The target is signal peptidase I from Streptosporangiaceae.

Target sequence: MTGWIFTVLGGALTLSAVYVRRRFVAVTIEGESMAPTFTGGERVLVRRRGVARLRRGDVVVVRWKPPPDVNGEEHEGHKLLVKRVTAVAGDPIPADVAPAADRPARSPVPDGAFIVRGDNAAISLDSRTCGLFGADNLLGIMIRRLA

Starting minibinder: MDRLAFAVEFFVERLRAQGHDREAEELREAYERYGGDKAFYEAAERIFKRVGGEWEYAFMAYVYKIALKKEEEQ

Computed backbone of the complex, before any changes:
Amino acid sequence: MTGWIFTVLGGALTLSAVYVRRRFVAVTIEGESMAPTFTGGERVLVRRRGVARLRRGDVVVVRWKPPPDVNGEEHEGHKLLVKRVTAVAGDPIPADVAPAADRPARSPVPDGAFIVRGDNAAISLDSRTCGLFGADNLLGIMIRRLA
Amino acid sequence: MDRLAFAVEFFVERLRAQGHDREAEELREAYERYGGDKAFYEAAERIFKRVGGEWEYAFMAYVYKIALKKEEEQ
Repeated sequence: MTGWIFTVLGGALTLSAVYVRRRFVAVTIEGESMAPTFTGGERVLVRRRGVARLRRGDVVVVRWKPPPDVNGEEHEGHKLLVKRVTAVAGDPIPADVAPAADRPARSPVPDGAFIVRGDNAAISLDSRTCGLFGADNLLGIMIRRLA
Repeated sequence: MDRLAFAVEFFVERLRAQGHDREAEELREAYERYGGDKAFYEAAERIFKRVGGEWEYAFMAYVYKIALKKEEEQ
């Protein structure tokens, strides 16, 4: 009897831990594109979330795959970018994003897409050069800083 | 219109705005000397690696989208 109770409690704890690990991830900020909001080396907790739930002002982590270099050689893997959502589906596309988005300025952001910028406008790999981001890029939303 | 020239001036303007006047001049001079040849892209890579941060990746992303990808699709 007592051992059966501990087995059930252990199963519940295990399921809870799996749930938390699947929905949250810790990410280390690299570079200064979010300065002064974040500096390099800071760690943040990210919650996985779908594109339809994004709001302007959310800080997100996105995956970006560098294009092939001049020799046609692929870069390894994806880069993780931490940026701020500045436009969501239905919002007008800013003029400084329109060329990279290949869409007219002020046309609506398509469903399933979003626009991001670094808080440090001077040194940011973001929608101004990358264009629209979508569900395949989105890892999640930053919900808090970690110590 | 030369799409690569547009992209080069996009980055020259931004480099200057951020106090990287020397690198802006080097980038423009590299384009004037090499045009769209491989030597230009090699020079640009060296320039943006010296500036650091996200500059090289931003350059690659923009040039690919504006100049190279559109030519590939046509």

All structures and binding effects here are model predictions, not experimental findings.

Problem: Do W55→V and I66→V together improve or worsen binding relative to the parent, meaning the best design so far?

Solution: They greatly worsen predicted binding. In the binder's fourth helix, W55 rests on target I123 and I66 on target P99. The smaller valines may cover these nonpolar residues poorly, but the variant has no reliable pose to check.

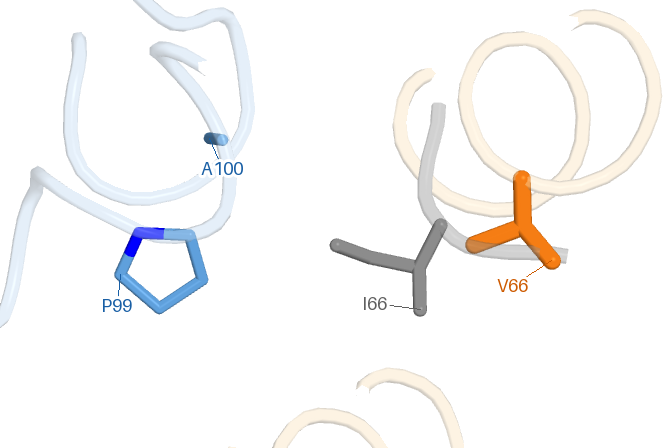
I66→V near target P99 and A100, with the old side chain gray, the new one orange and the target blue. Here and below, any dashes link polar atoms that lie close in one sampled model; a bond that most other predictions lack is treated as absent in the text.

Problem: Do A58→E and A61→M tend to improve or spoil binding?

Solution: They tend to spoil it badly in the model. These fourth-helix alanines lie against target T129 and W64, respectively. No clear pose emerges, perhaps because longer side chains crowd a close fit.

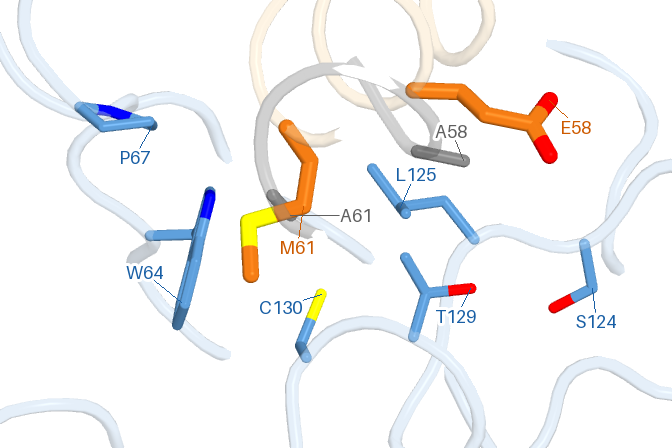
A58→E and A61→M near target W64, L125 and T129.

Problem: Would V51→I make the binder better?

Solution: Probably not; it looks worse. V51, in the binder's third helix, has no lasting target contact, so contacts do not explain why this variant's placement becomes uncertain.

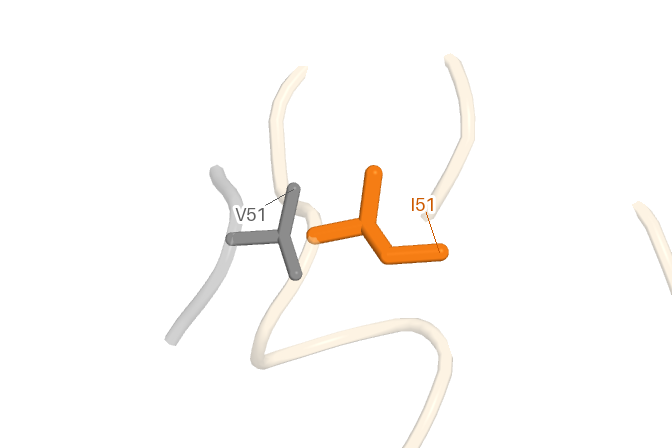
V51→I, with no target residue close enough to draw.

Problem: Does the A67→V variant gain or lose affinity?

Solution: It gains predicted affinity and becomes the parent. Neither residue at this fourth-helix position steadily touches the target, so any benefit is presumably indirect.

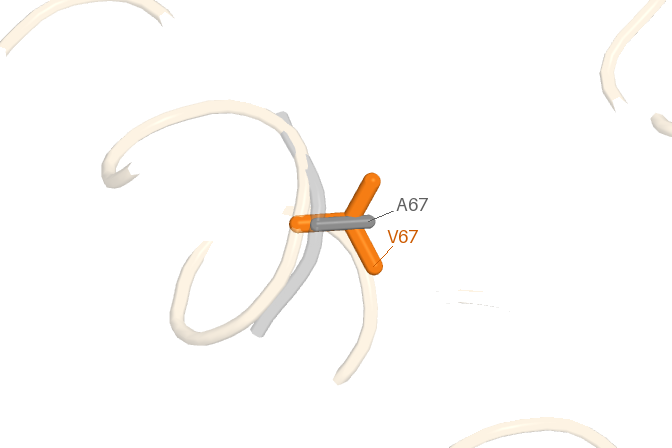
A67→V, with no target residue close enough to draw.

Problem: Do Y41→W and A61→Y improve or worsen binding?

Solution: They sharply worsen predicted binding. The binder's third-helix Y41 meets target V70, while A61 fits against target W64 and T129. No dependable pose remains. Both variants that enlarge position 61 suffer, suggesting limited room, though each carries another edit.

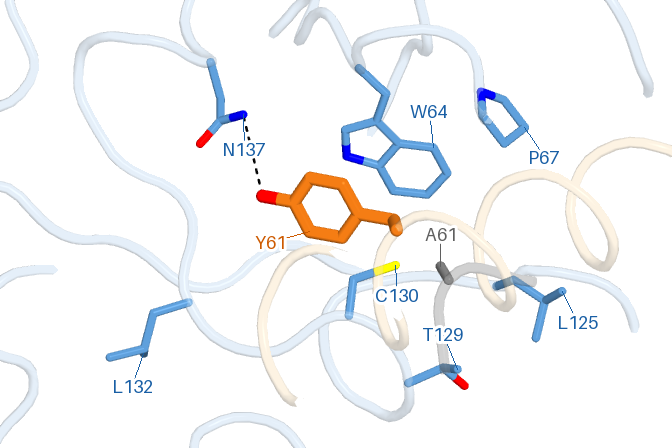
A61→Y near target W64, P67 and T129.

Problem: Do E54→L and Y64→S tend to help or spoil binding?

Solution: They tend to spoil it in the model. Binder E54 forms a salt bridge with target K83 and a hydrogen bond to the target's L125 backbone. Leucine can do neither, though it touches target G31 and L125. At binder position 64, tyrosine covers target P67 and P68, but serine reaches only P67. Binder A58's new contact with target I123 apparently cannot compensate.

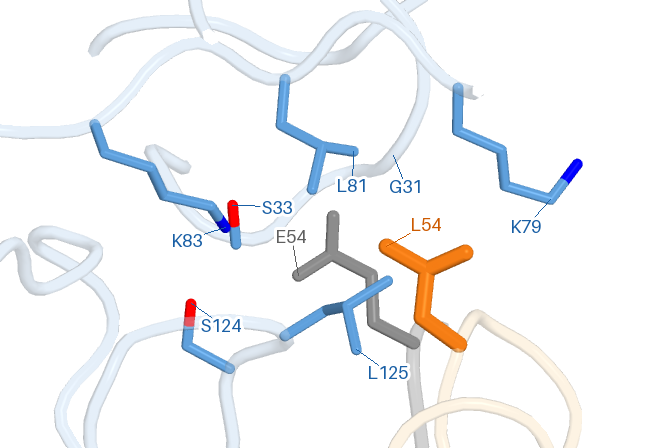
E54→L near target G31, K83 and L125.

Problem: Would W55→V alone make the binder better?

Solution: Probably not; it looks far worse. With the tryptophan that lies on target I123 replaced, the binder has no convincing pose. This parent seems to need the larger side chain, and the edit could account for the first variant's loss without I66→V.

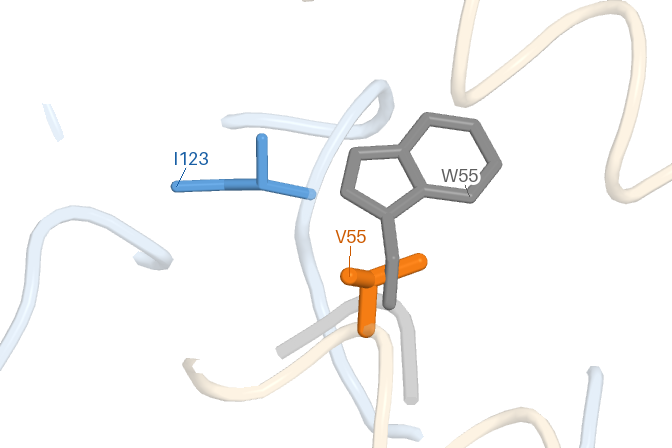
W55→V beside target I123.

Problem: Does the variant with E54→K and A58→L gain or lose affinity?

Solution: It loses much of its predicted affinity. Lysine puts a positive charge where glutamate pairs with target K83, and leucine adds bulk where alanine meets target T129. Repulsion or crowding could explain the lack of a settled pose.

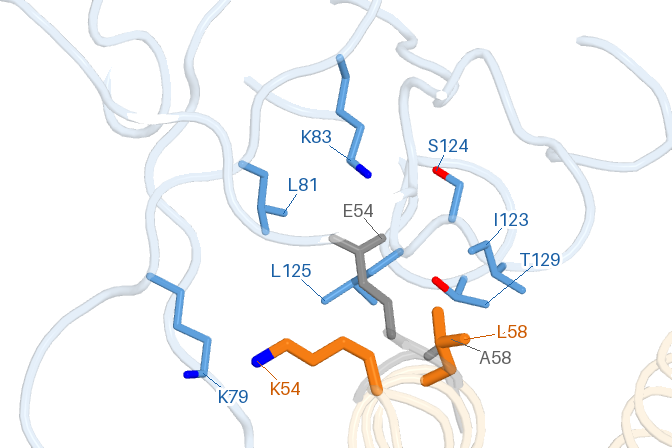
E54→K and A58→L near target K83, L125 and T129.

Problem: Do F10→K and Y57→A improve or worsen binding?

Solution: They greatly worsen predicted binding. The binder's first-helix F10 touches target T129, and its fourth-helix Y57 nestles among target W64, P66, K79 and L125. Alanine probably leaves that hollow empty, but the pose is unreliable and both rings go at once.

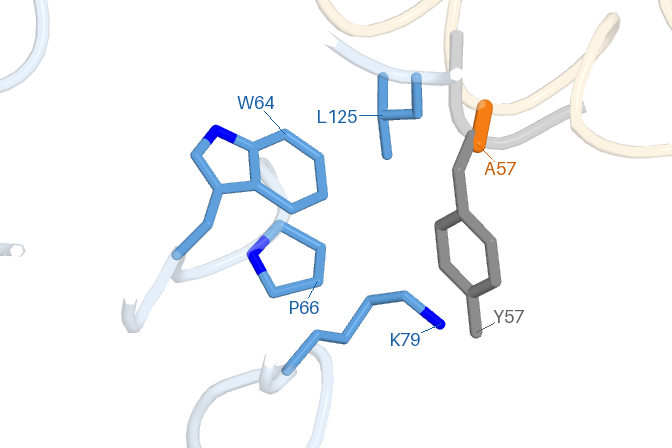
Y57→A among target W64, P66, K79 and L125.

Problem: Do E54→M and W55→Y tend to improve or spoil binding?

Solution: They tend to spoil it severely in the model. Methionine still touches target L125 but forfeits the backbone hydrogen bond and the salt bridge to target K83. Tyrosine, though aromatic, does not maintain tryptophan's contact with target I123.

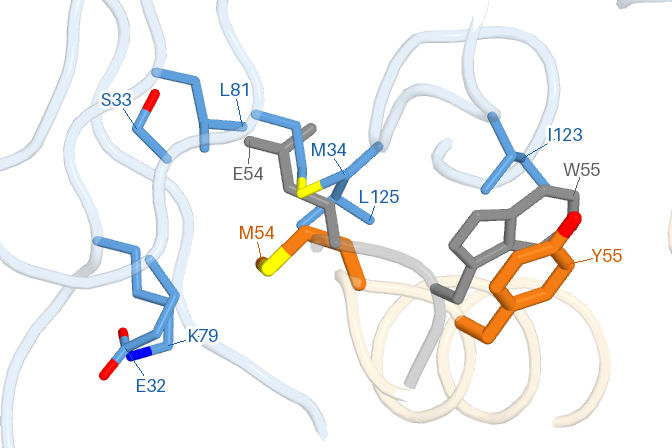
E54→M and W55→Y near target K79, I123 and L125.

Problem: Would Y64→V and K65→N make the binder better?

Solution: Probably not; it looks much worse, with no trustworthy pose. Binder Y64 covers target P67 and P68, while K65 only grazes target A100, T129 and C130. Aromatic rings pack well on prolines, so losing the tyrosine is a plausible, though unisolated, cause.

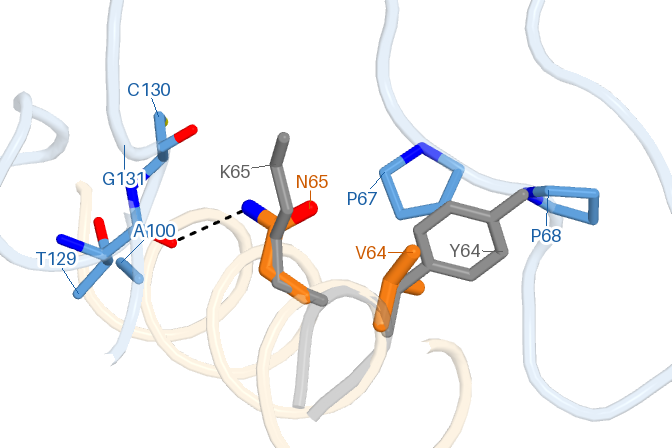
Y64→V and K65→N near target P67, P68, A100 and C130.

Problem: Does the variant with E45→R and M60→Q gain or lose affinity?

Solution: It gains predicted affinity and becomes the parent. Binder M60 only brushes target P67 and H75, whereas glutamine lies against P67 and hydrogen-bonds to its backbone. Third-helix position 45 has no steady target contact either way. Binder E54 now touches target I123 but loses its hydrogen bond to target L125, A58 reaches L125, and W55 leaves I123. The glutamine's bond may explain the gain, but E45→R could contribute.

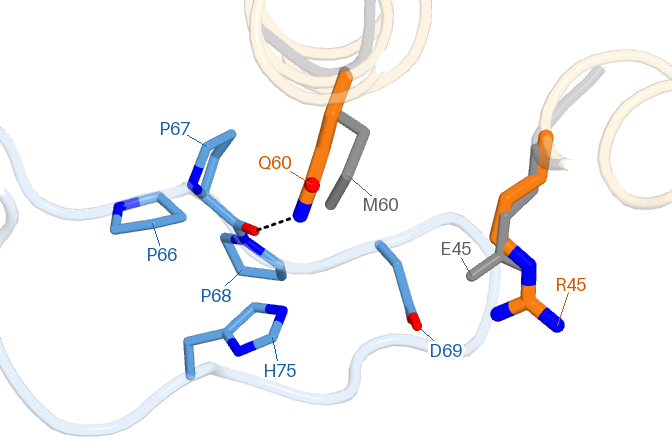
M60→Q and E45→R, with target P67, P68 and H75 drawn.

Problem: In this parent, do W55→V and I66→V improve or worsen binding?

Solution: They greatly worsen predicted binding, leaving no reliable pose. Binder W55 now only skims target A122, while I66 still rests on target P99. Shortening I66 may matter, or the tryptophan may have a role its contacts do not reveal.

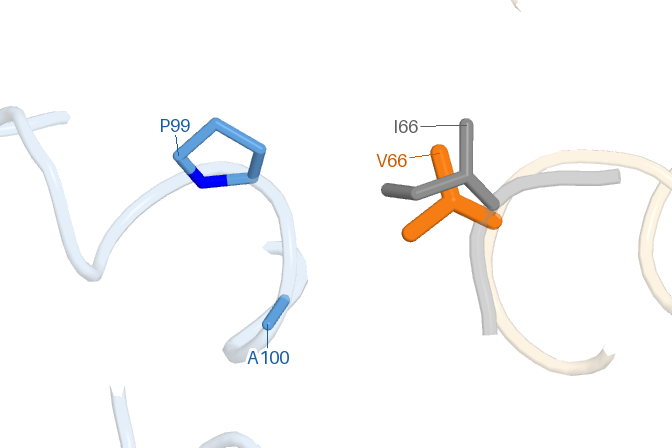
I66→V near target P99 and A100.

Problem: Do F6→M and Q60→F tend to help or spoil binding?

Solution: They tend to spoil it badly in the model. The binder's first-helix F6 lies on target P99, and phenylalanine at position 60 cannot supply glutamine's hydrogen bond to target P67. Either change might underlie the uncertain placement.

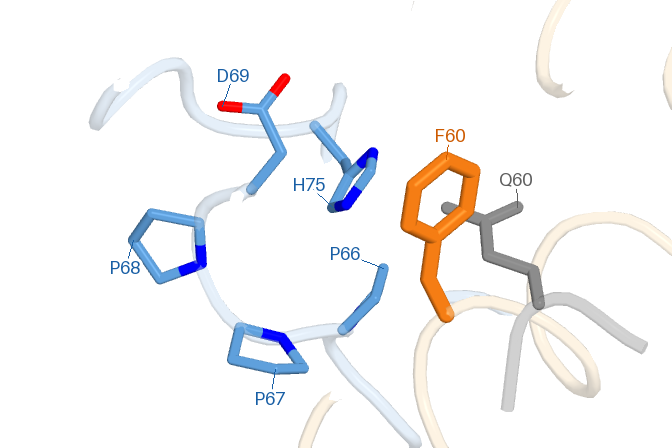
Q60→F near target P66, P67 and H75.

Problem: Would F10→H and E54→L make the binder better?

Solution: Probably not; it looks far worse, and no clear pose forms. Histidine brings polarity to binder F10's contact with target T129, and leucine cannot pair with target K83. Every variant replacing E54 fares worse, suggesting its charge matters, although none changes it alone.

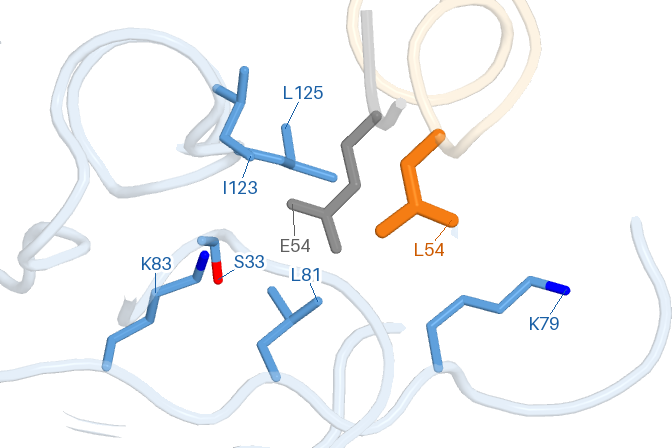
E54→L near target K83, I123 and L125.

Problem: Does the variant with Q18→A and W55→V gain or lose affinity?

Solution: It gains predicted affinity and becomes the parent. The binder's first-helix Q18 lies against target A122, whereas alanine only grazes A122 and I123. Binder V55 and L15 now settle on target I123, and E54 leaves it. Binder F11 reaches target T129 as F10 and A61 lose it, and binder R14 approaches the like-charged target R128. Trimming both side chains may let the first helix reseat, which would explain why V55 suits this variant but not the earlier ones.

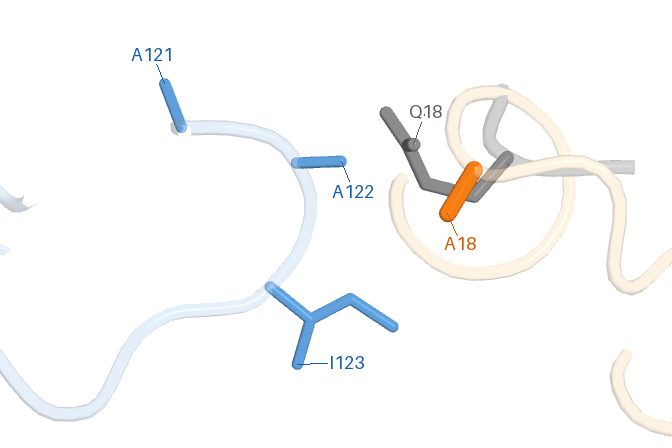
Q18→A near target A121, A122 and I123.

Problem: Do Y57→W and Q60→T improve or worsen binding?

Solution: They sharply worsen predicted binding, with no dependable pose. Tryptophan may overfill the tyrosine's place among target W64, P66, K79 and L125, and threonine may be too short to reach the target's P67 backbone.

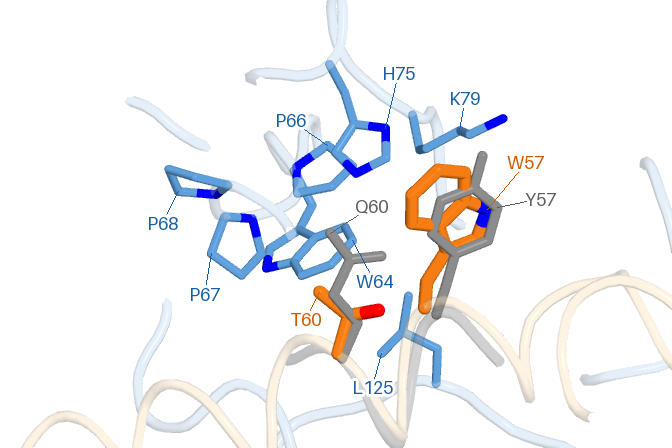
Y57→W and Q60→T near target W64, P66, P67 and L125.

The best design carries Q18→A, E45→R, W55→V, M60→Q and A67→V. It is predicted to bind far better than the starting design, with a confidently modelled interface.

Final sequence: MDRLAFAVEFFVERLRAAGHDREAEELREAYERYGGDKAFYEAARRIFKRVGGEVEYAFQAYVYKIVLKKEEEQ

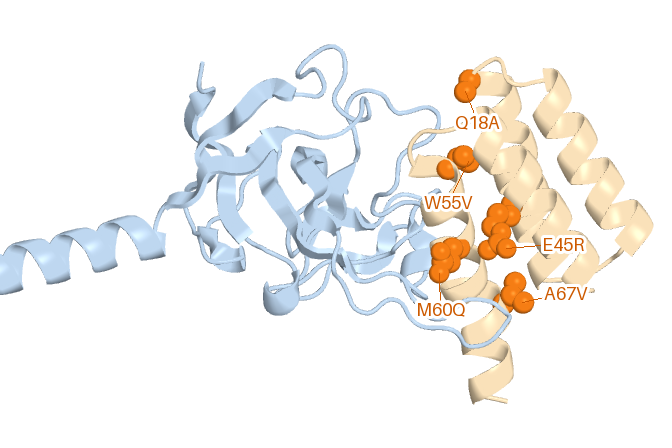
The final complex, with the target pale blue, the binder pale orange and changed side chains as orange spheres.

Against this target, the predictions favor an interface carried by the binder's fourth helix, though paired edits leave most individual contributions inferred. They favor an acidic E54 for target K83 and the L125 backbone, Y57 in the hollow by target W64, a hydrogen-bonding Q60 at target P67, and an aromatic Y64 over target P67 and P68. Small alanines suit binder positions 58 and 61. Nonpolar side chains cover the edges: binder F6 and I66 on target P99, F11 on target T129, and L15 and V55 on target I123. Binder K65 hydrogen-bonds to the target's C130 backbone and K70 pairs with target D102, though neither is tested alone.

The predictions argue against removing the charge at binder position 54, enlarging 58 or 61, resizing 57 or shrinking 64. Valine at 55 is favored only in the variant that also has alanine at 18.